# Mutational analysis of a nanobody designed against an acyl-CoA thioesterase

The target is an acyl-CoA thioesterase from Rhodanobacteraceae: MMRHLITVPLSVRWGDMDAFNHVNNSVYATYLEEVRLRWFATLNGPWVSPDMGPVVASMRIEFRQPIEWPEELVVELACDRVGRSSLSLPFRMVSAKDTNRLYAEGSTVLVWIDRQSGKSVPLPDFVLSACQDG

The starting nanobody, numbered sequentially along its chain, is: QVQLVESGGGLVQAGGSLRLSCAASGFTSSITLSWWYRQAPGKEREWVAAILNSVGKTWYADSVKGRFTISRDNAKNTVYLQMNSLKPEDTAVYYCNVRTSDFSPDGPNYWGQGTQVTVSA

A model of the two together, with the target as the first chain:
Amino acid sequence: MMRHLITVPLSVRWGDMDAFNHVNNSVYATYLEEVRLRWFATLNGPWVSPDMGPVVASMRIEFRQPIEWPEELVVELACDRVGRSSLSLPFRMVSAKDTNRLYAEGSTVLVWIDRQSGKSVPLPDFVLSACQDG
Amino acid sequence: QVQLVESGGGLVQAGGSLRLSCAASGFTSSITLSWWYRQAPGKEREWVAAILNSVGKTWYADSVKGRFTISRDNAKNTVYLQMNSLKPEDTAVYYCNVRTSDFSPDGPNYWGQGTQVTVSA
């Protein structure tokens, strides 16, 4: 039940590189955060409120090939599994010039929680709507 | 010290307009997301409008769409709520809330003291 959410172009920056001209593994999470925020901005309501919002419960990244500078990425984000309070977001990172050149893939799991209690809460309706057929 | 000060509330006849302001001061980090909320007597606080500072994206509750406009003046560090075509059901204390960090639920956010809006029939 995978549903495409957003495709985001990202330019790799020189500051992202380690000493071997490879994107530092920790920077992949930063790319994924940017992609999530761009998707959140397309929703019909704010994904976070003073009282509740998403946390990353888990992140799985499969590193397929190193990314070197210069490079232009395309990151594809999808929704796979929608729970009462959780959301599974598969992703693929590919070269903008060659979508068969797969750099990374995996999934992020988000859980919406109440700010005060730390307990899970139901997904906002506009998040649920974006991920479901209806 | 961090402060949010709402102003612009008052008594207005149905069909009238008011402009609320929320002036932020004392913040050392950039404000990333701002809201207007309202609370009528005996009711739960409800969101009215929101603005994402970085791109200017706005959201509105269905009850106010087309009548209310949220905006921001970055130079004055102030968020506005223009309320047009006011109805008696818009009567409430209006609060602003801002967030100054990442969007995690445990990140800091701040409330103002509220400003009363009363719409007479």

All structures and effects on binding are computed from a model's assessment of the interface, rather than measured.

## Leu33Met, Ser54Arg and Pro105Arg

The predicted binding outlook for this variant is neutral, and the starting design remains the incumbent. In CDR1, Met33 packs more fully against target Val48, while Arg54 in CDR2 finds no stable partner. In CDR3, Arg105 gives up proline's packing against target Gly53, Pro54, Val55 and Ile113, so gains and losses may cancel.

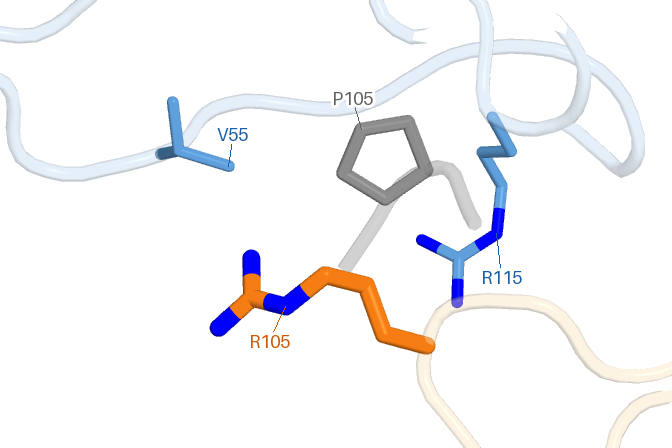
Pro105Arg overlaid near target Val55 and Arg115, with the old side chain gray, the new orange and the target blue. These views use one predicted model apiece and draw its polar contacts as dashes; only those that persist from model to model count as bonds in the text.

## Arg99Asn, Asp102Leu and Pro105Arg

With these CDR3 mutations, the binder likely ranks alongside the incumbent, which is retained. Asn99 removes a positive charge near target Arg115, Leu102 grazes target Leu37 and Trp47, and Arg105 rests against target Val55 and Ile113. Loss of the backbone hydrogen bond from binder Gly107 to target Arg115 may offset any benefit.

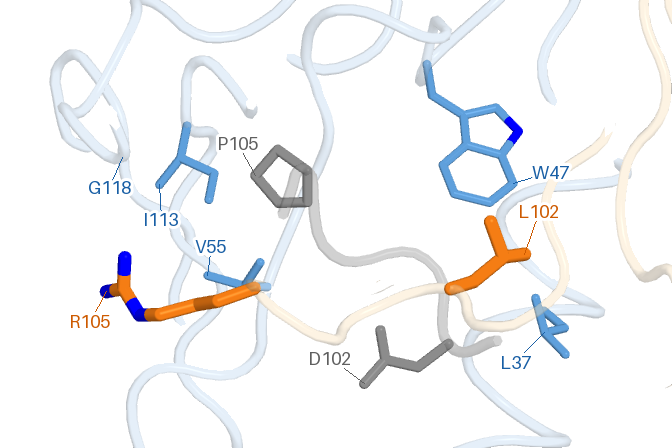
Pro105Arg and Asp102Leu overlaid near target Leu37, Trp47, Val55 and Ile113.

## Lys57Arg, Gly107Asn and Pro108Tyr

Per the model, binding moves sharply downward from the incumbent, and no reliable complex emerges. Lys57 in CDR2 and Pro108 in CDR3 originally make only glancing contacts, whereas the Gly107 backbone bonds to target Arg115. That turn may need glycine's flexibility.

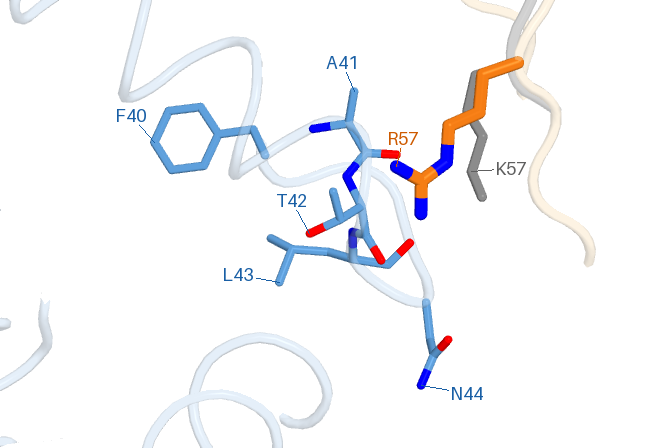
Lys57Arg superposed on the earlier pose, near target Ala41 and Leu43.

## Lys57Met, Gly107Tyr and Asn109Arg

In this binder, these mutations are predicted to reduce binding greatly, leaving its placement uncertain. The incumbent's Asn109, in CDR3, packs against target Pro50 and hydrogen-bonds to its backbone. Arginine may be too long for that role, and Tyr107 may crowd target Arg115.

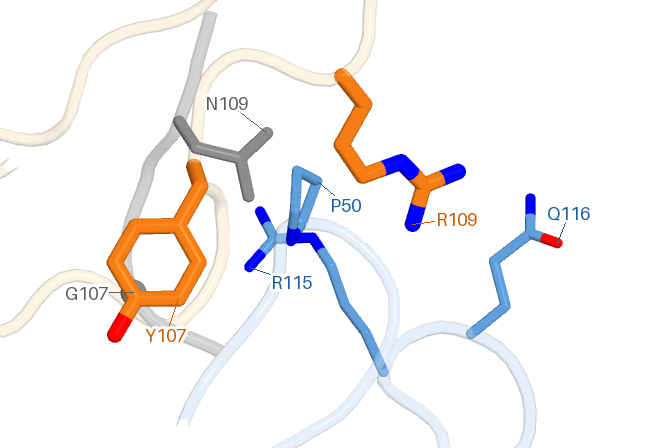
Asn109Arg and Gly107Tyr on the earlier pose, near target Pro50 and Arg115.

## Asn97Ser, Phe103Tyr and Ser104Leu

This CDR3 variant is expected to be far less able to bind, and has no dependable pose. Binder Asn97 originally contacts target Pro50, Ser104 brushes target Pro54, and Phe103 lies against target Leu37, Trp47 and Val48. Burying tyrosine's hydroxyl in that nonpolar patch could be costly.

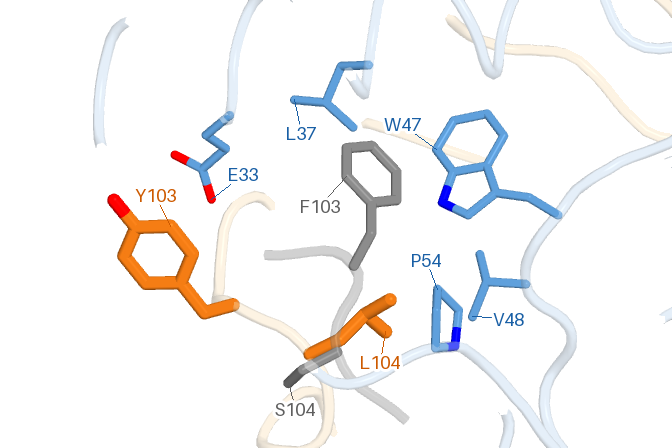
Phe103Tyr and Ser104Leu on the earlier pose, near target Leu37, Trp47 and Pro54.

## Arg99Asn, Pro105Phe and Pro108Tyr

Put simply, the modelled binder sticks much less tightly, without a settled orientation. Arg99Asn already appears in a neutral variant, so suspicion falls on the aromatic substitutions. Replacing both prolines may loosen CDR3 while adding bulk beside target Arg115.

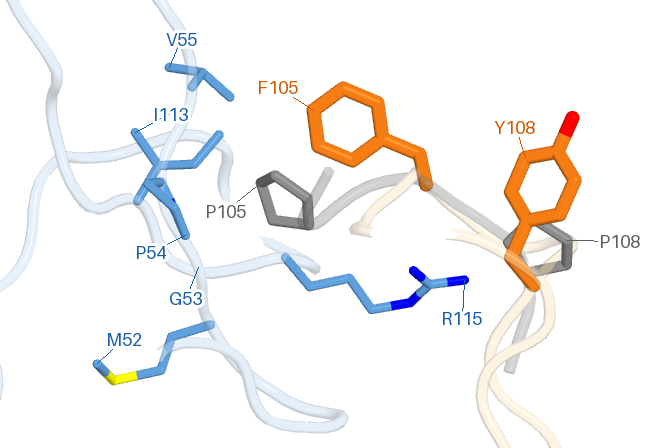
Pro105Phe and Pro108Tyr on the earlier pose, near target Val55, Ile113 and Arg115.

## Trp35Leu, Ala50Leu and Asn97Ser

The predicted outlook is strongly negative, with no trustworthy pose. In the incumbent, Trp35 of CDR1 spans target Val48, Ser49 and Pro50, Ala50 of CDR2 meets target Pro46, and Asn97 touches target Pro50. All three mutations disturb contacts with one loop, where leucine probably cannot replace tryptophan's broad face.

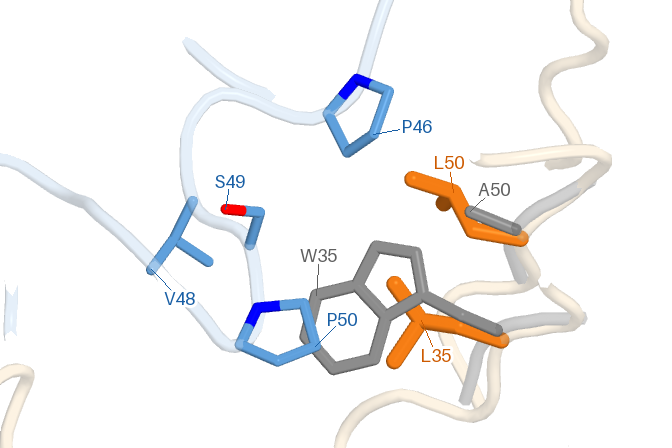
Trp35Leu and Ala50Leu on the earlier pose, near target Pro46, Val48 and Pro50.

## Ser30Lys, Thr32Ile and Pro108Tyr

With these mutations, the binder is predicted to rank far below the incumbent and cannot be placed reliably. Ser30 and Thr32 of CDR1 have no persistent partners, and Pro108 only skims target Arg115, so the contacts do not explain the loss.

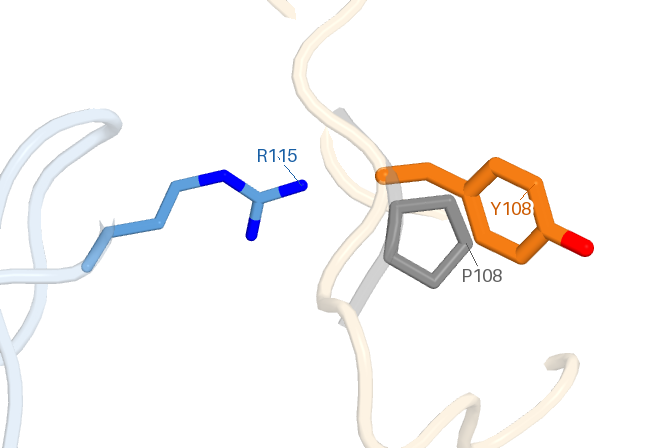
Pro108Tyr on the earlier pose, near target Arg115.

## Lys57Trp, Phe103Val and Gly107Gln

Modelled binding falls steeply, and the complex is unresolved. Valine probably cannot reach across target Leu37, Trp47 and Val48 as Phe103 does. Added bulk at binder positions 57 and 107, near target Ala41 and Arg115 respectively, may also contribute.

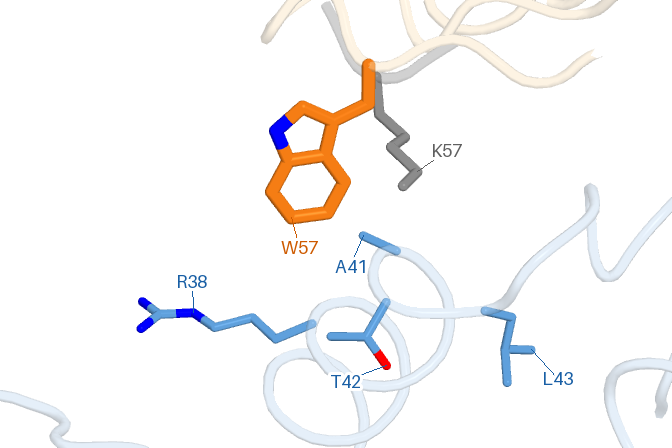
Lys57Trp on the earlier pose, near target Arg38, Ala41 and Leu43.

## Leu33Phe, Gly107Ala and Asn109Trp

These mutations reduce predicted binding. Phe33 packs against target Trp47 and Val48, and Trp109 covers target Val48 through Pro50. However, the hydrogen bonds from binder positions 107 and 109 disappear, and binder Phe103 loses target Leu37 and Trp47. Extra aromatic surface seems insufficient compensation.

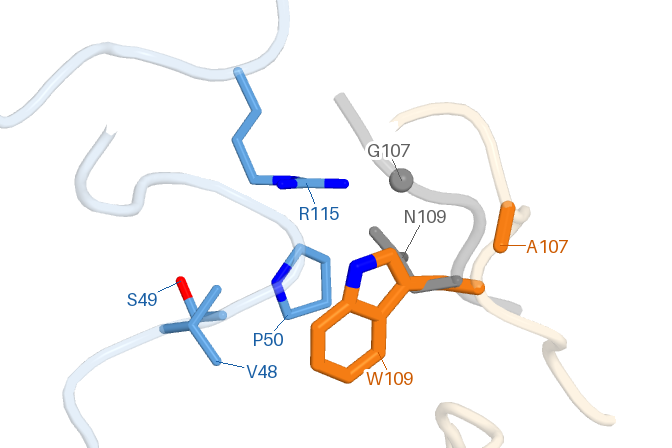
Asn109Trp and Gly107Ala with target Val48, Ser49, Pro50 and Arg115.

## Leu52Gly, Ser104Gly and Asp106Asn

This variant is expected to be much less able to bind, and lacks a convincing pose. Gly52 removes the CDR2 side chain that meets target Trp47. Binder Ser104 and Asp106 touch the target only lightly, but may help shape CDR3.

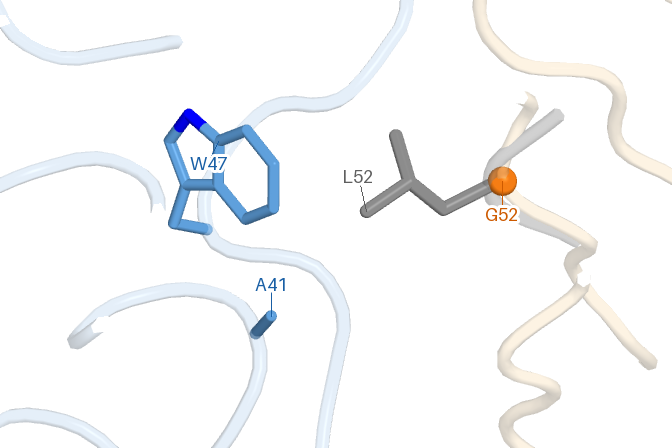
Leu52Gly on the earlier pose, near target Ala41 and Trp47.

## Leu33Met, Asp102Leu and Pro105Arg

Put simply, this variant is predicted to stick more tightly, and it becomes the incumbent. Met33 packs against target Val48, and Leu102 replaces an unengaged carboxylate with a nonpolar contact to target Trp47. Arg105 keeps proline's contacts with target Val55 and Ile113 and hydrogen-bonds to the backbone of target Gly118. Each mutation also occurs in a neutral variant, suggesting that the combination matters.

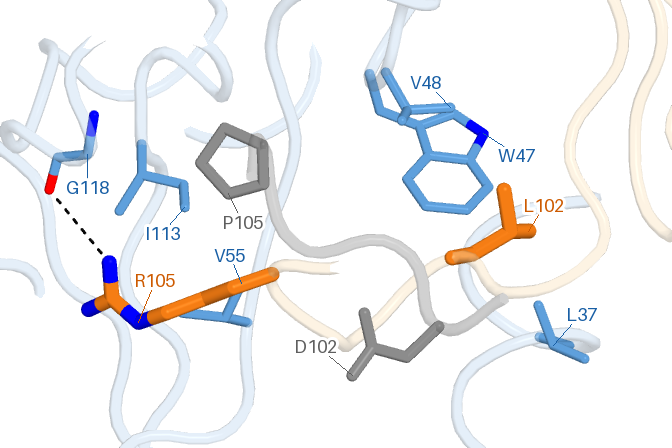
Pro105Arg and Asp102Leu overlaid near target Trp47, Val55, Ile113 and Gly118.

## Lys57Asn, Phe103Asn and Asn109Ile

Against the new incumbent, the computed outlook is strongly negative. Before mutation, binder Phe103 now sits among target Glu33, Leu37, Phe40, Trp47 and Pro54, pairing its backbone with that of target Val56. The small, polar Asn103 holds none of these contacts, probably the main cost. Ile109 also forfeits hydrogen bonds to target Pro50 and Asp51, whereas Asn57 preserves the bond to target Ala41.

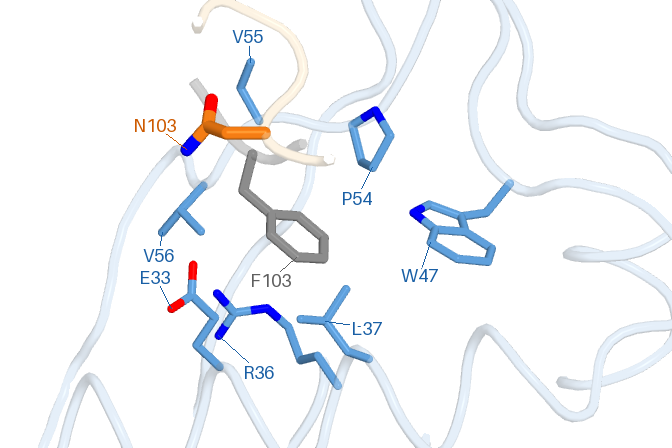
Phe103Asn with target Glu33, Leu37, Trp47, Pro54 and Val56.

## Leu52Lys, Arg99Asp and Phe103His

With these mutations, the binder likely ranks far below the incumbent, and no pose is credible. Asp99 could in principle attract target Arg115. Any such benefit seems outweighed by polar histidine in the phenylalanine's pocket, or by Lys52 bringing charge near target Leu37 and Ala41.

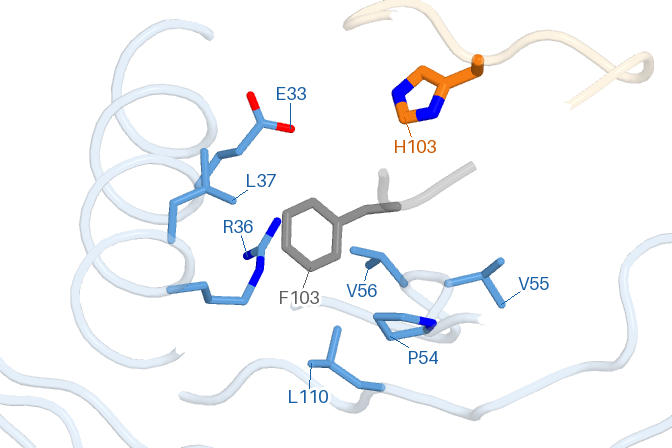
Phe103His on the earlier pose, near target Leu37, Pro54 and Val56.

## Asn97Met, Phe103Met and Asn109Ala

Per the model, binding drops sharply, with no well-defined complex. Methionine keeps binder position 103 hydrophobic but lacks a flat, rigid ring. Both asparagines contacting target Pro50 change too, so the causes cannot be separated.

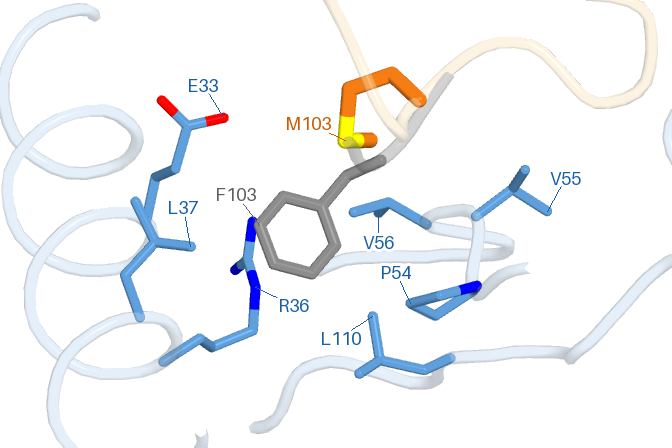
Phe103Met on the earlier pose, near target Leu37, Pro54 and Val56.

## Ser54Arg, Arg99Asn and Pro108Glu

In this binder, these mutations boost predicted binding and are carried forward. Unlike serine, Arg54 reaches the target helix, packing against Glu34 and Leu37 and forming a salt bridge with Glu34, despite nearby target Arg13. Asn99 plausibly relieves repulsion from target Arg115, while Glu108 makes no lasting contact. Ser54Arg and Arg99Asn each appear earlier in neutral variants, so their value may depend on context.

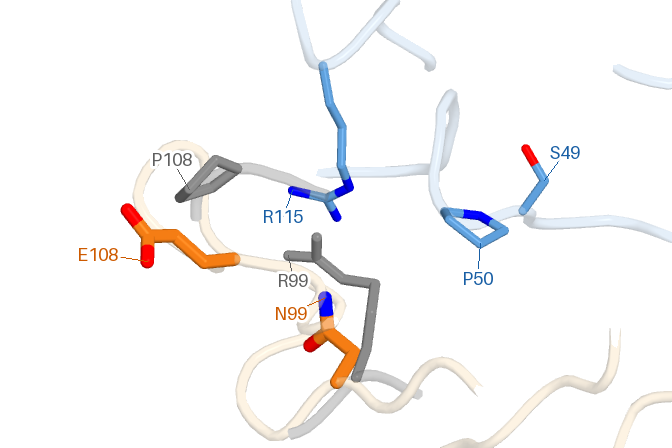
Arg99Asn and Pro108Glu with target Ser49, Pro50 and Arg115.

## Leu102Phe, Phe103Leu and Gly107Ser

This variant is expected to bind far less well than the incumbent, and its pose is indeterminate. Leu103 may underfill the pocket between target Leu37, Phe40 and Pro54. The incumbent's Leu102 and Gly107 both bond to target Arg115 through their backbones, an arrangement that larger side chains could distort.

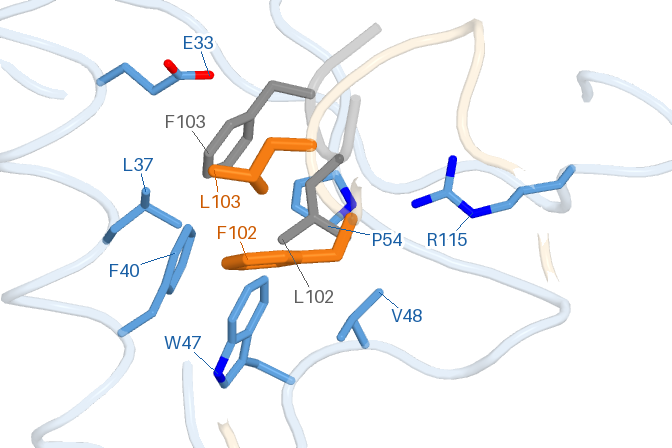
Phe103Leu and Leu102Phe on the earlier pose, near target Leu37, Phe40, Pro54 and Arg115.

## The final design and the target's preferences

The best design carries Leu33Met, Ser54Arg, Arg99Asn, Asp102Leu, Pro105Arg and Pro108Glu. Its interface is confidently modelled, and its predicted binding is far better than that of the starting design.

Its sequence is: QVQLVESGGGLVQAGGSLRLSCAASGFTSSITMSWWYRQAPGKEREWVAAILNRVGKTWYADSVKGRFTISRDNAKNTVYLQMNSLKPEDTAVYYCNVNTSLFSRDGENYWGQGTQVTVSA

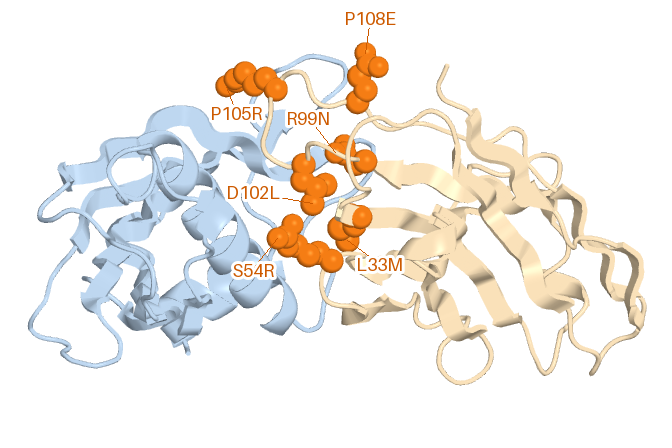
The final complex, with the target pale blue, the binder pale orange and mutated side chains as orange spheres.

The predictions favor phenylalanine at binder position 103, between target Pro54 and the helix bearing Leu37 and Phe40. Along the target's Trp47 to Pro50 loop, they favor a binder surface of flexible Met33, aromatic Trp35, Tyr37 and Trp111, and compact Asn97 and Asn109. In CDR2, they favor nonpolar Leu52 and Trp59 around target Ala41, and a positive Arg54 opposite target Glu34. Near target Arg115, the preferred CDR3 has an uncharged position 99 and offers backbone hydrogen bonds from Leu102, Ser104 and Gly107, with Arg105 lying against target Val55.

The predictions disfavor replacing binder Phe103, Gly107, Asn97 or Asn109, shrinking Trp35 or Leu52, and placing tyrosine at position 108. Because every variant combines mutations, these preferences for individual positions remain inferences.